Designing a minibinder against a DUF736 family protein

The target was a DUF736 family protein from Roseobacteraceae.

Target sequence: MTTNCIKFESAVIETAKGVDSISTLPFDIDITVEPVASDNPMAPTHRVLGRSPRGSLVECGGIWKKQNRDAGCDYFTLSIRDFGFNANLGKAANQSDNMVQEVIPWSSKEA

Starting binder sequence: SKLKEFMKEFKKNYSDDAVQMGTWIFAFDSKKLFEKILSAKSDKELKKIIEDRAKRNFLGISESFYVKLEEFYEALKEILKLKKAGELSFLNN

Co-folded model of the target and the binder:
Amino acid sequence: MTTNCIKFESAVIETAKGVDSISTLPFDIDITVEPVASDNPMAPTHRVLGRSPRGSLVECGGIWKKQNRDAGCDYFTLSIRDFGFNANLGKAANQSDNMVQEVIPWSSKEA
Amino acid sequence: SKLKEFMKEFKKNYSDDAVQMGTWIFAFDSKKLFEKILSAKSDKELKKIIEDRAKRNFLGISESFYVKLEEFYEALKEILKLKKAGELSFLNN
């Protein structure tokens, strides 16, 4: 299984479940992402469930559809609150569909 | 806004990969970064601005990420060339 790449069950990721293993220096965690139906535009599009060290699935974060208001473009972010982990989701370069989404960690640290 | 019009040009004329990179790079401190980009004096300076931003804000760079970054940089070069030729007047104010 490829790490840091969410495999969604369909190309319409807003309404699809997905799975991944996220590996970083401080943590290594299996996740499941589940779509969330909500009328609230500020609500996440998915809840993120992480497998705890004891093997239980625990809601630990979410995926949000963000709008870059200055640029007028939408993108998805994933956050895992307990680890302070933030990432962008995106299809791999030159891919034609959205089913496999790379997890690209970011931070807002200064230059 | 100038940045919004700038990204409309990207979305209209450039690859999804370049647009995705632009969307990500302009998510943080976009006004300051955009001003630096518009003020770049050379292709080398422009590339350094973009690479420095990518290295500071993004981790776990993959081959795919690198492809997007290069496509974004190439698109920026072309857009700034068009601006210099007067073909993107909204950037000259």

All structures and binding outcomes described here were inferred by computation, and none was measured.

Round 1 modelled V67I, in helix 5 of the binder, and the mutation was predicted to enhance binding. Valine had rested against the target's A93, and isoleucine did the same. Its extra carbon may have covered that small nonpolar side chain more fully. The variant became the template, meaning the best design so far, on which the next round was built.

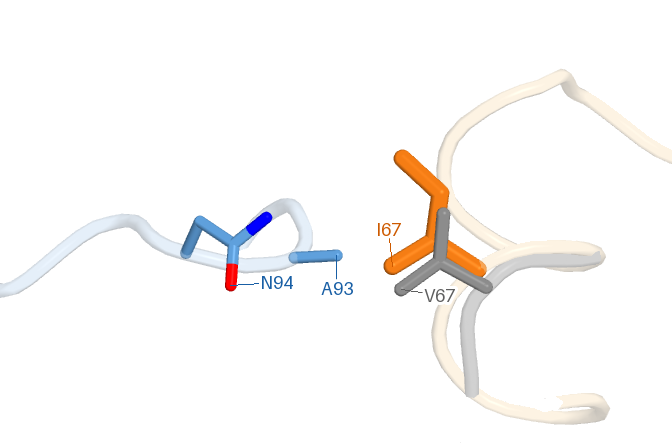
V67I near target A93 and N94, with the old side chain in gray, the new one in orange and target residues in blue. These views use one predicted model apiece and draw its polar contacts as dashes; only those that persist from model to model count as bonds in the text.

In round 2, with K4R, F26Y and S30E included, the binder was expected to fall far short of the template. K4 in helix 1 and S30 in helix 3 had hydrogen-bonded to target D70, and the backbone of F26 in helix 2 to target N68. The variant could not be placed reliably. A glutamate beside D70 may have been repelled, although S30E was not tested alone.

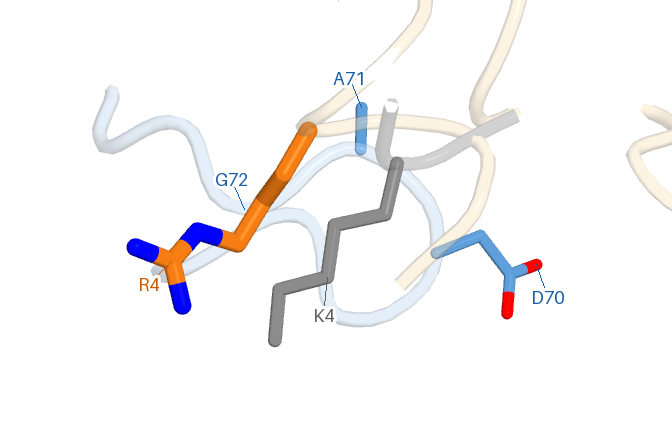
K4R near target D70, A71 and G72, with the variant laid onto the template's pose.

Following L59K in round 3, the complex showed essentially unchanged predicted binding. Leucine and lysine at this binder loop position both lay against target P105 and formed a backbone-to-backbone hydrogen bond with it. That bond needs no particular side chain, and lysine's hydrocarbon stem could plausibly stand in for leucine. The template kept L59.

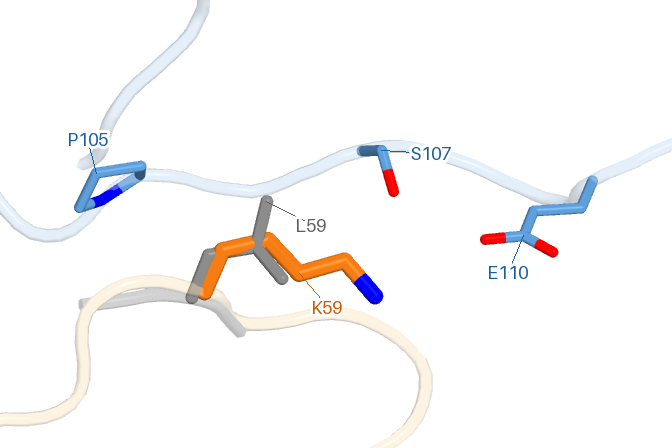
L59K with target P105, S107 and E110.

Introduced in round 4, W24V, D29K and K68H gave a severely compromised predicted affinity. W24 in helix 2 had spanned target Y75, N88, G90 and I104, while K68 in helix 5 had bonded to the backbone of target K91. The binder's loop residue D29 had sat near the like-charged target E110. No dependable binding mode remained. Valine probably could not cover the surface that tryptophan had, though the other mutations may have contributed.

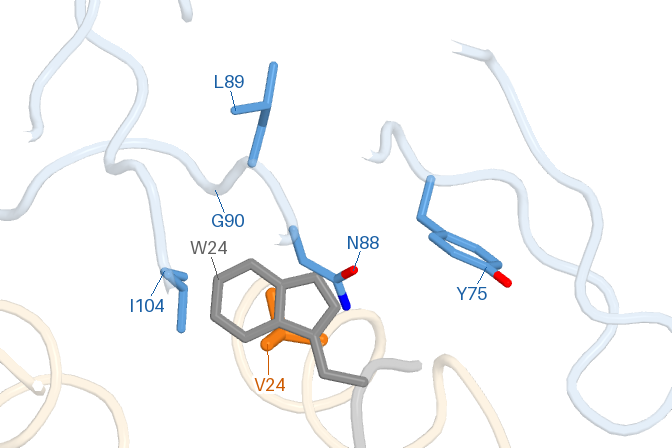
W24V with target Y75, N88, L89, G90 and I104.

The K4H, M7F and F26M variant of round 5 showed reduced binding in the model and was discarded. H4 still bonded to the backbone of target D70. Also in helix 1, F7 kept methionine's contact with target A71 but not C73, and K11 gained a bond to the A71 backbone. M26 only grazed target N68, and losing the hydrogen bond there was one possible cost.

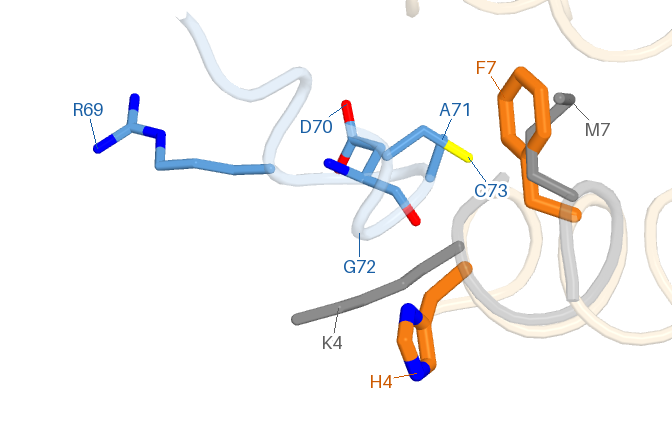
M7F and K4H with target R69, D70, A71, G72 and C73.

Round 6 combined L3A, D17E and R56V, and this variant was predicted to associate far less readily than the template. L3 in helix 1 had leaned on target D70, while R56 in helix 4 had merely brushed the target's C-terminus. D17 in helix 2 had made a salt bridge to target K91, touched A93 and bonded to the N94 backbone. The longer glutamate might have disturbed that fit, but the variant's placement was too uncertain to tell.

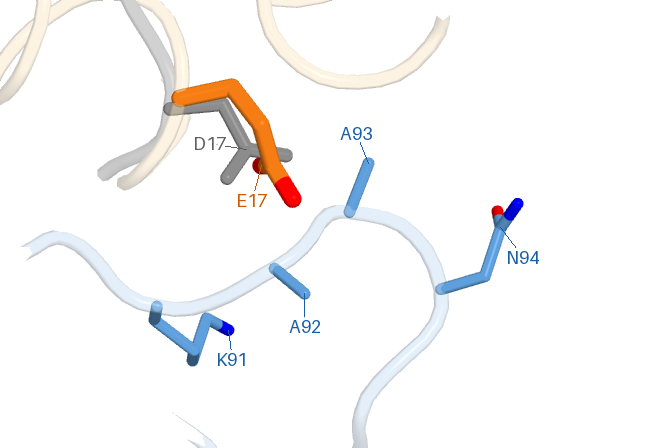
D17E with target K91, A92, A93 and N94.

Round 7 modelled T23S, F26H and I67R, which were predicted to impair binding greatly. T23 in helix 2 had bonded through its backbone to target N68 and lain against C73 and Y75; serine instead met G72 and bonded to the C73 backbone. H26 lost its N68 bond too, and R67 traded contact with target A93 for a bond to N94. The binder's L3 and D17 also lost contacts, suggesting a wider shift of the interface.

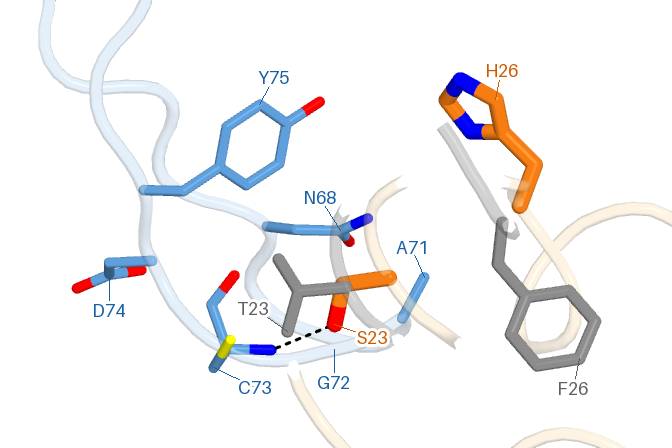
T23S and F26H with target N68, A71, G72, C73, D74 and Y75.

With A27I, L33I and L59K in place in round 8, the binder was expected to outbind the template. The loop residue A27 had scarcely reached the target, whereas isoleucine settled against the aromatic Y75. Position 33 in helix 3 made no lasting target contact, and K59 preserved the contacts with target P105. Elsewhere, binder W24 exchanged target Y75 for L89, F28 moved from target S108 to E110, and R56 gained a bond to target S107 as N57 lost one. Since L59K alone had been neutral, the added nonpolar bulk at 27 was a plausible, unproven explanation. All three mutations entered the template.

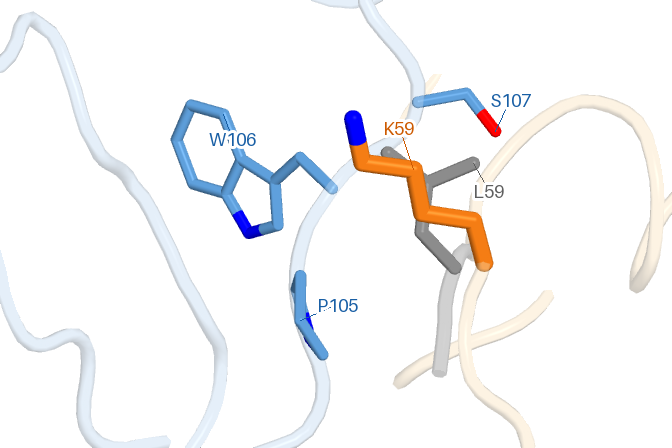
L59K with target P105, W106 and S107.

Following L3E, K4G and Q20I in round 9, predicted binding was badly impaired. L3 had contacted target D70 and A71, K4 had held target D70 and G72, and Q20 in helix 2 had only skimmed target L89 to K91. The model found no convincing arrangement. Glutamate near an aspartate invites repulsion and glycine tends to loosen a helix, so either could have unsettled helix 1.

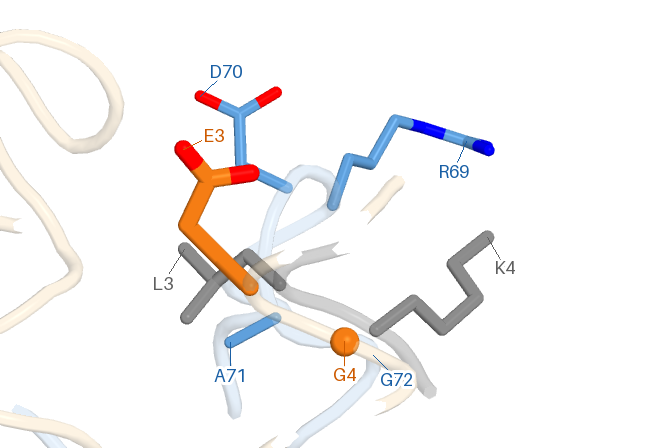
K4G and L3E near target R69 to G72, with the variant superimposed on the template's pose.

In round 10, introducing K4L, Q20N and K68L gave a much poorer computed affinity. The complex was too uncertain for new contacts to be read. K4 had bonded to target D70 through its backbone, which leucine could in principle also do, and Q20 had been peripheral. Leucine at 68, however, had no polar group to offer the backbone of target K91, which may have been part of the cost.

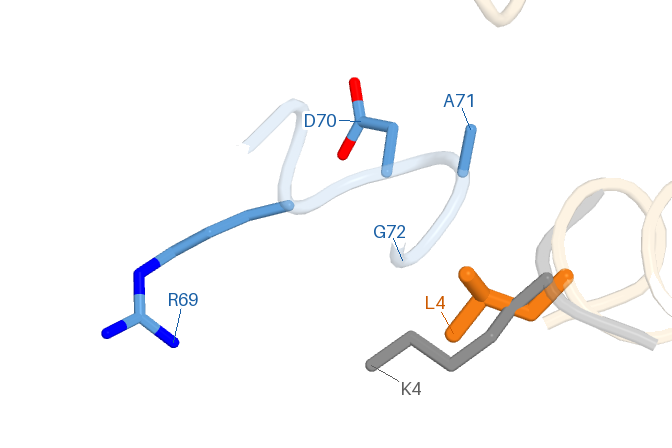
K4L near target R69 to G72, with the variant laid onto the template's pose.

The M7K, D17G and E71Q variant of round 11 showed sharply reduced predicted binding. M7 had covered target A71 and C73, and E71 in helix 5 had hardly reached target N94. No trustworthy pose emerged. Lysine brought charge to a largely nonpolar contact, and glycine removed the carboxylate that had paired with target K91; either change could have hurt.

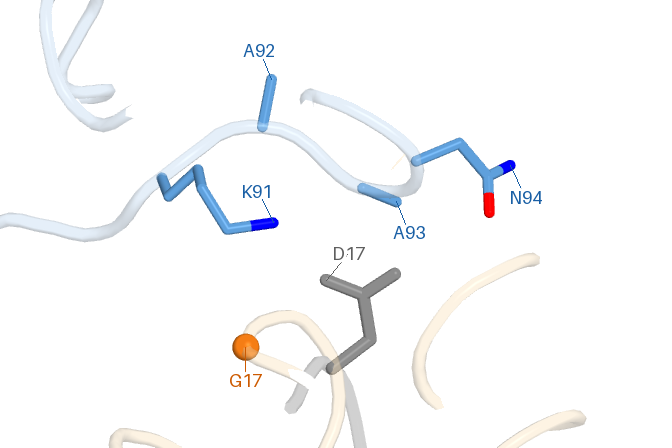
D17G near target K91 to N94, with the variant overlaid on the template's pose.

Carrying F58Y, K68N and E71D, the round 12 variant was predicted to associate much less readily than the template. The binder's loop residue F58 had nestled among target N88, I104 and W106, where an added hydroxyl might have been hard to bury. Asparagine at 68 was perhaps too short to reach target K91, while E71 had little contact to lose. Without a reliable structure, these ideas stayed tentative.

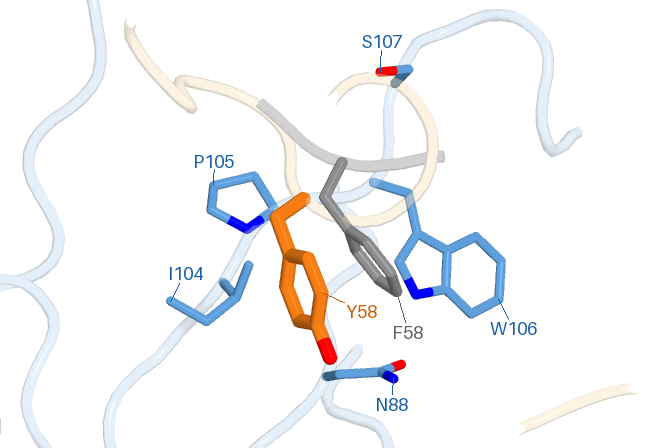
F58Y near target N88 and I104 to S107, with the variant laid onto the template's pose.

Round 13 modelled F26L, I27V and F65I, and predicted binding fell steeply. L26 let go of target N68, V27 lay against target A71 instead of Y75, and I65 in helix 5 kept target I104 while adding E102. The binder's S30 and R56 lost their bonds to target D70 and S107. New contacts from W24 and N57 to target W106 apparently did not compensate.

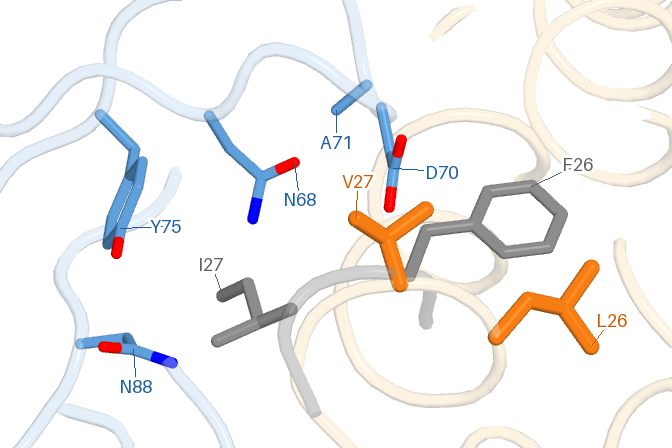
I27V and F26L with target N68, D70, A71, Y75 and N88.

With F28P alone in round 14, the binder was expected to underperform the template by a wide margin. This loop phenylalanine had rested against target E110, and the proline variant had no well-defined position on the target. Proline both removes the aromatic ring and restricts the backbone, so the cause could have been lost contact, a distorted loop or both.

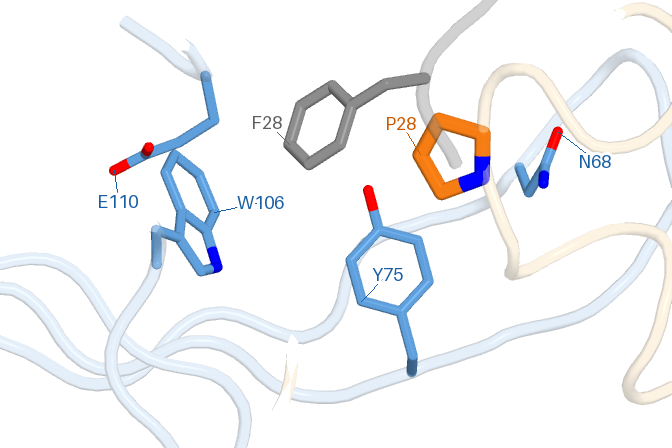
F28P near target N68, Y75, W106 and E110, with the variant superimposed on the template's pose.

Following E9Y in round 15, modelled binding was about the same. Neither side chain at this helix 1 position made steady contact with the target, which probably explained why exchanging a charge for a ring mattered so little. The mutation was not kept.

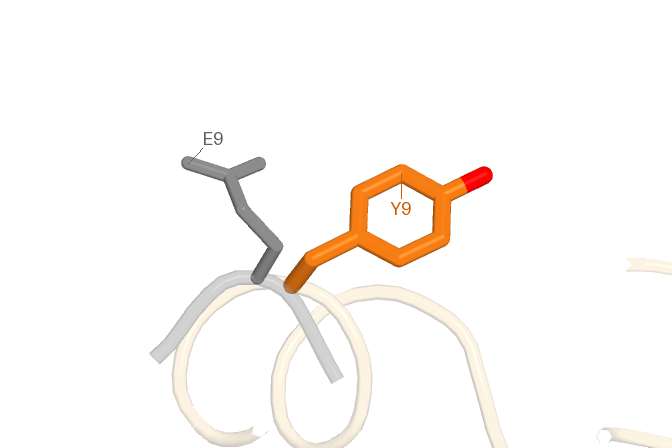
E9Y, with no target residue close enough to be drawn.

Introduced in round 16, R56Q left the predicted affinity roughly conserved. Arginine had bonded through its backbone to target S107 and lain against target K109, close to its positive charge. Glutamine made only glancing contact with S107 and S108. Relief from repulsion may have balanced the lost contacts, and the template retained R56.

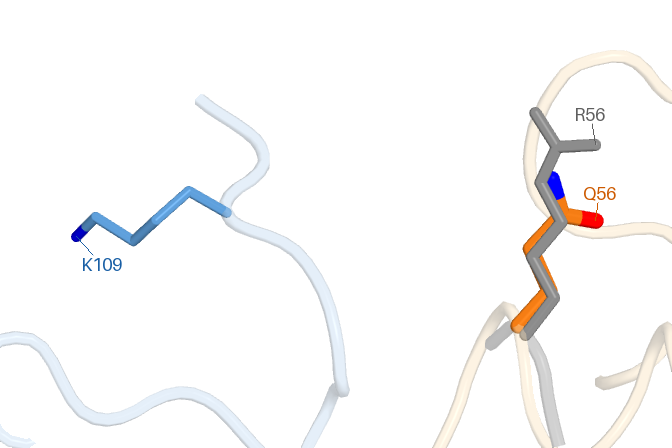
R56Q with target K109.

The M7F, R53K and E71K variant of round 17 showed improved predicted binding. K71 formed a hydrogen bond with target N94, which glutamate had scarcely reached. F7 covered target A71 and C73 as methionine had, although binder L3 slipped off A71, and position 53 in helix 4 stayed out of contact. The new bond was an attractive explanation, but no variant isolated it. M7F had also been in the losing set of round 5, a reminder that a group's outcome says little about each member. All three mutations were carried forward.

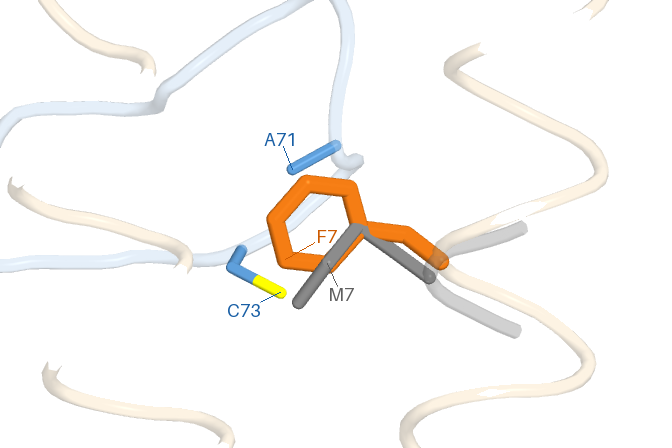
M7F with target A71 and C73.

Round 18 brought F10L, I50V and E51L, and the variant was predicted to associate more readily than the template. Neither position 10 in helix 1 nor positions 50 and 51 in helix 4 steadily touched the target before or after, so direct contacts did not explain the gain. The helices may have settled differently: binder K4 and T23 gained contact with target D70 and N68, respectively, and K11 bonded to the target's A71 backbone, while F7 lost target C73. This variant became the template.

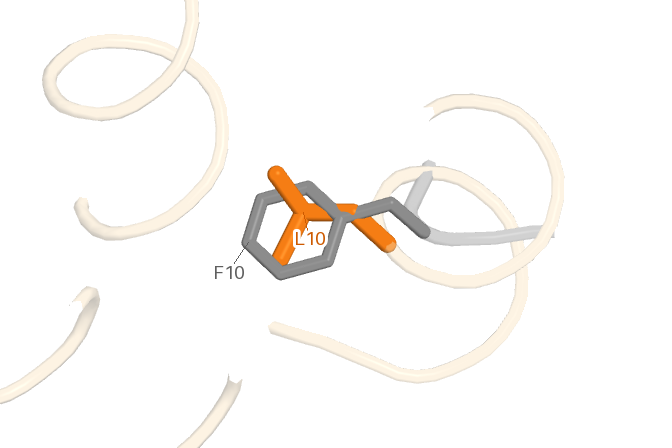
F10L, with no target residue near enough to be drawn.

Round 19 modelled L3M, D16L and S30F, which were predicted to weaken binding severely. M3 kept contact with target D70, and L16 in helix 2 gave up a marginal contact with target K91. At position 30, a ring pressed against D70 replaced a hydrogen bond, probably a poor exchange for a carboxylate. The binder's T23, F58 and K59 also lost packing against target N68, N88 and P105, respectively.

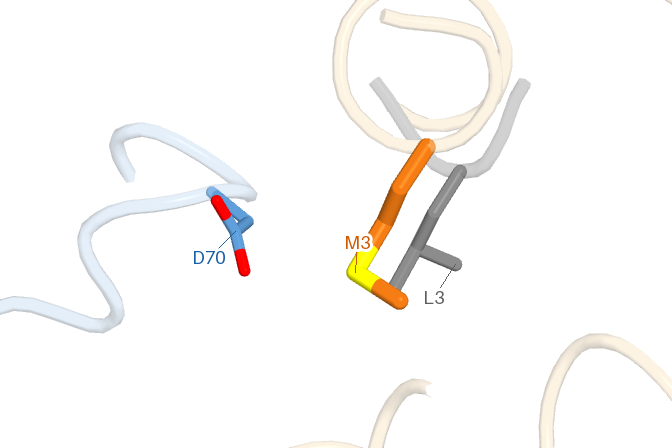
L3M with target D70.

The best design overall was therefore the round 18 template, which had a confidently modelled interface and was predicted to bind far better than the start. It carried M7F, F10L, A27I, L33I, I50V, E51L, R53K, L59K, V67I and E71K.

Final binder sequence: SKLKEFFKELKKNYSDDAVQMGTWIFIFDSKKIFEKILSAKSDKELKKIVLDKAKRNFKGISESFYIKLEKFYEALKEILKLKKAGELSFLNN

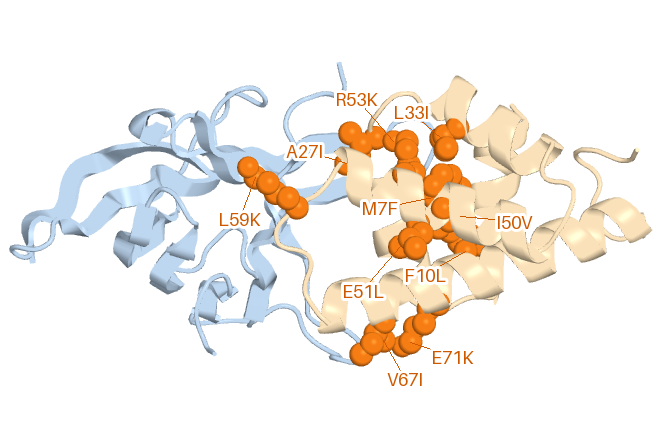
The final complex, with the target in pale blue, the binder in pale orange and side chains that differ from the start as orange spheres.

The predictions favored large nonpolar side chains against the target's strands. Binder W24, F58 and F65 gathered around target I104, with I27 on target Y75 and F28 on the loop residue W106. Along the target's K91 to N94 loop, they favored isoleucine at binder position 67 among polar partners: aspartate at 17 for the salt bridge, and lysines at 68 and 71 as hydrogen-bond donors. Small hydroxyl side chains served the target's acids, with binder S30 at D70 and the unvaried S62 and S64 at E102. Binder L3, K4, F7 and K11 lined target D70 to C73, while the backbones of T23, F26, N57 and K59 bonded to target N68, S107 and P105.

The models tolerated the single mutations at binder positions 9, 56 and 59, and clearly disfavored proline at 28. They also disfavored sets that shrank W24, replaced K4, D17, F26 or K68, or put an acid or a bulky ring beside target D70. Those warnings came from combined mutations, as did every gain except V67I, so the predictions supported preserving this network as a whole more firmly than any one of its parts.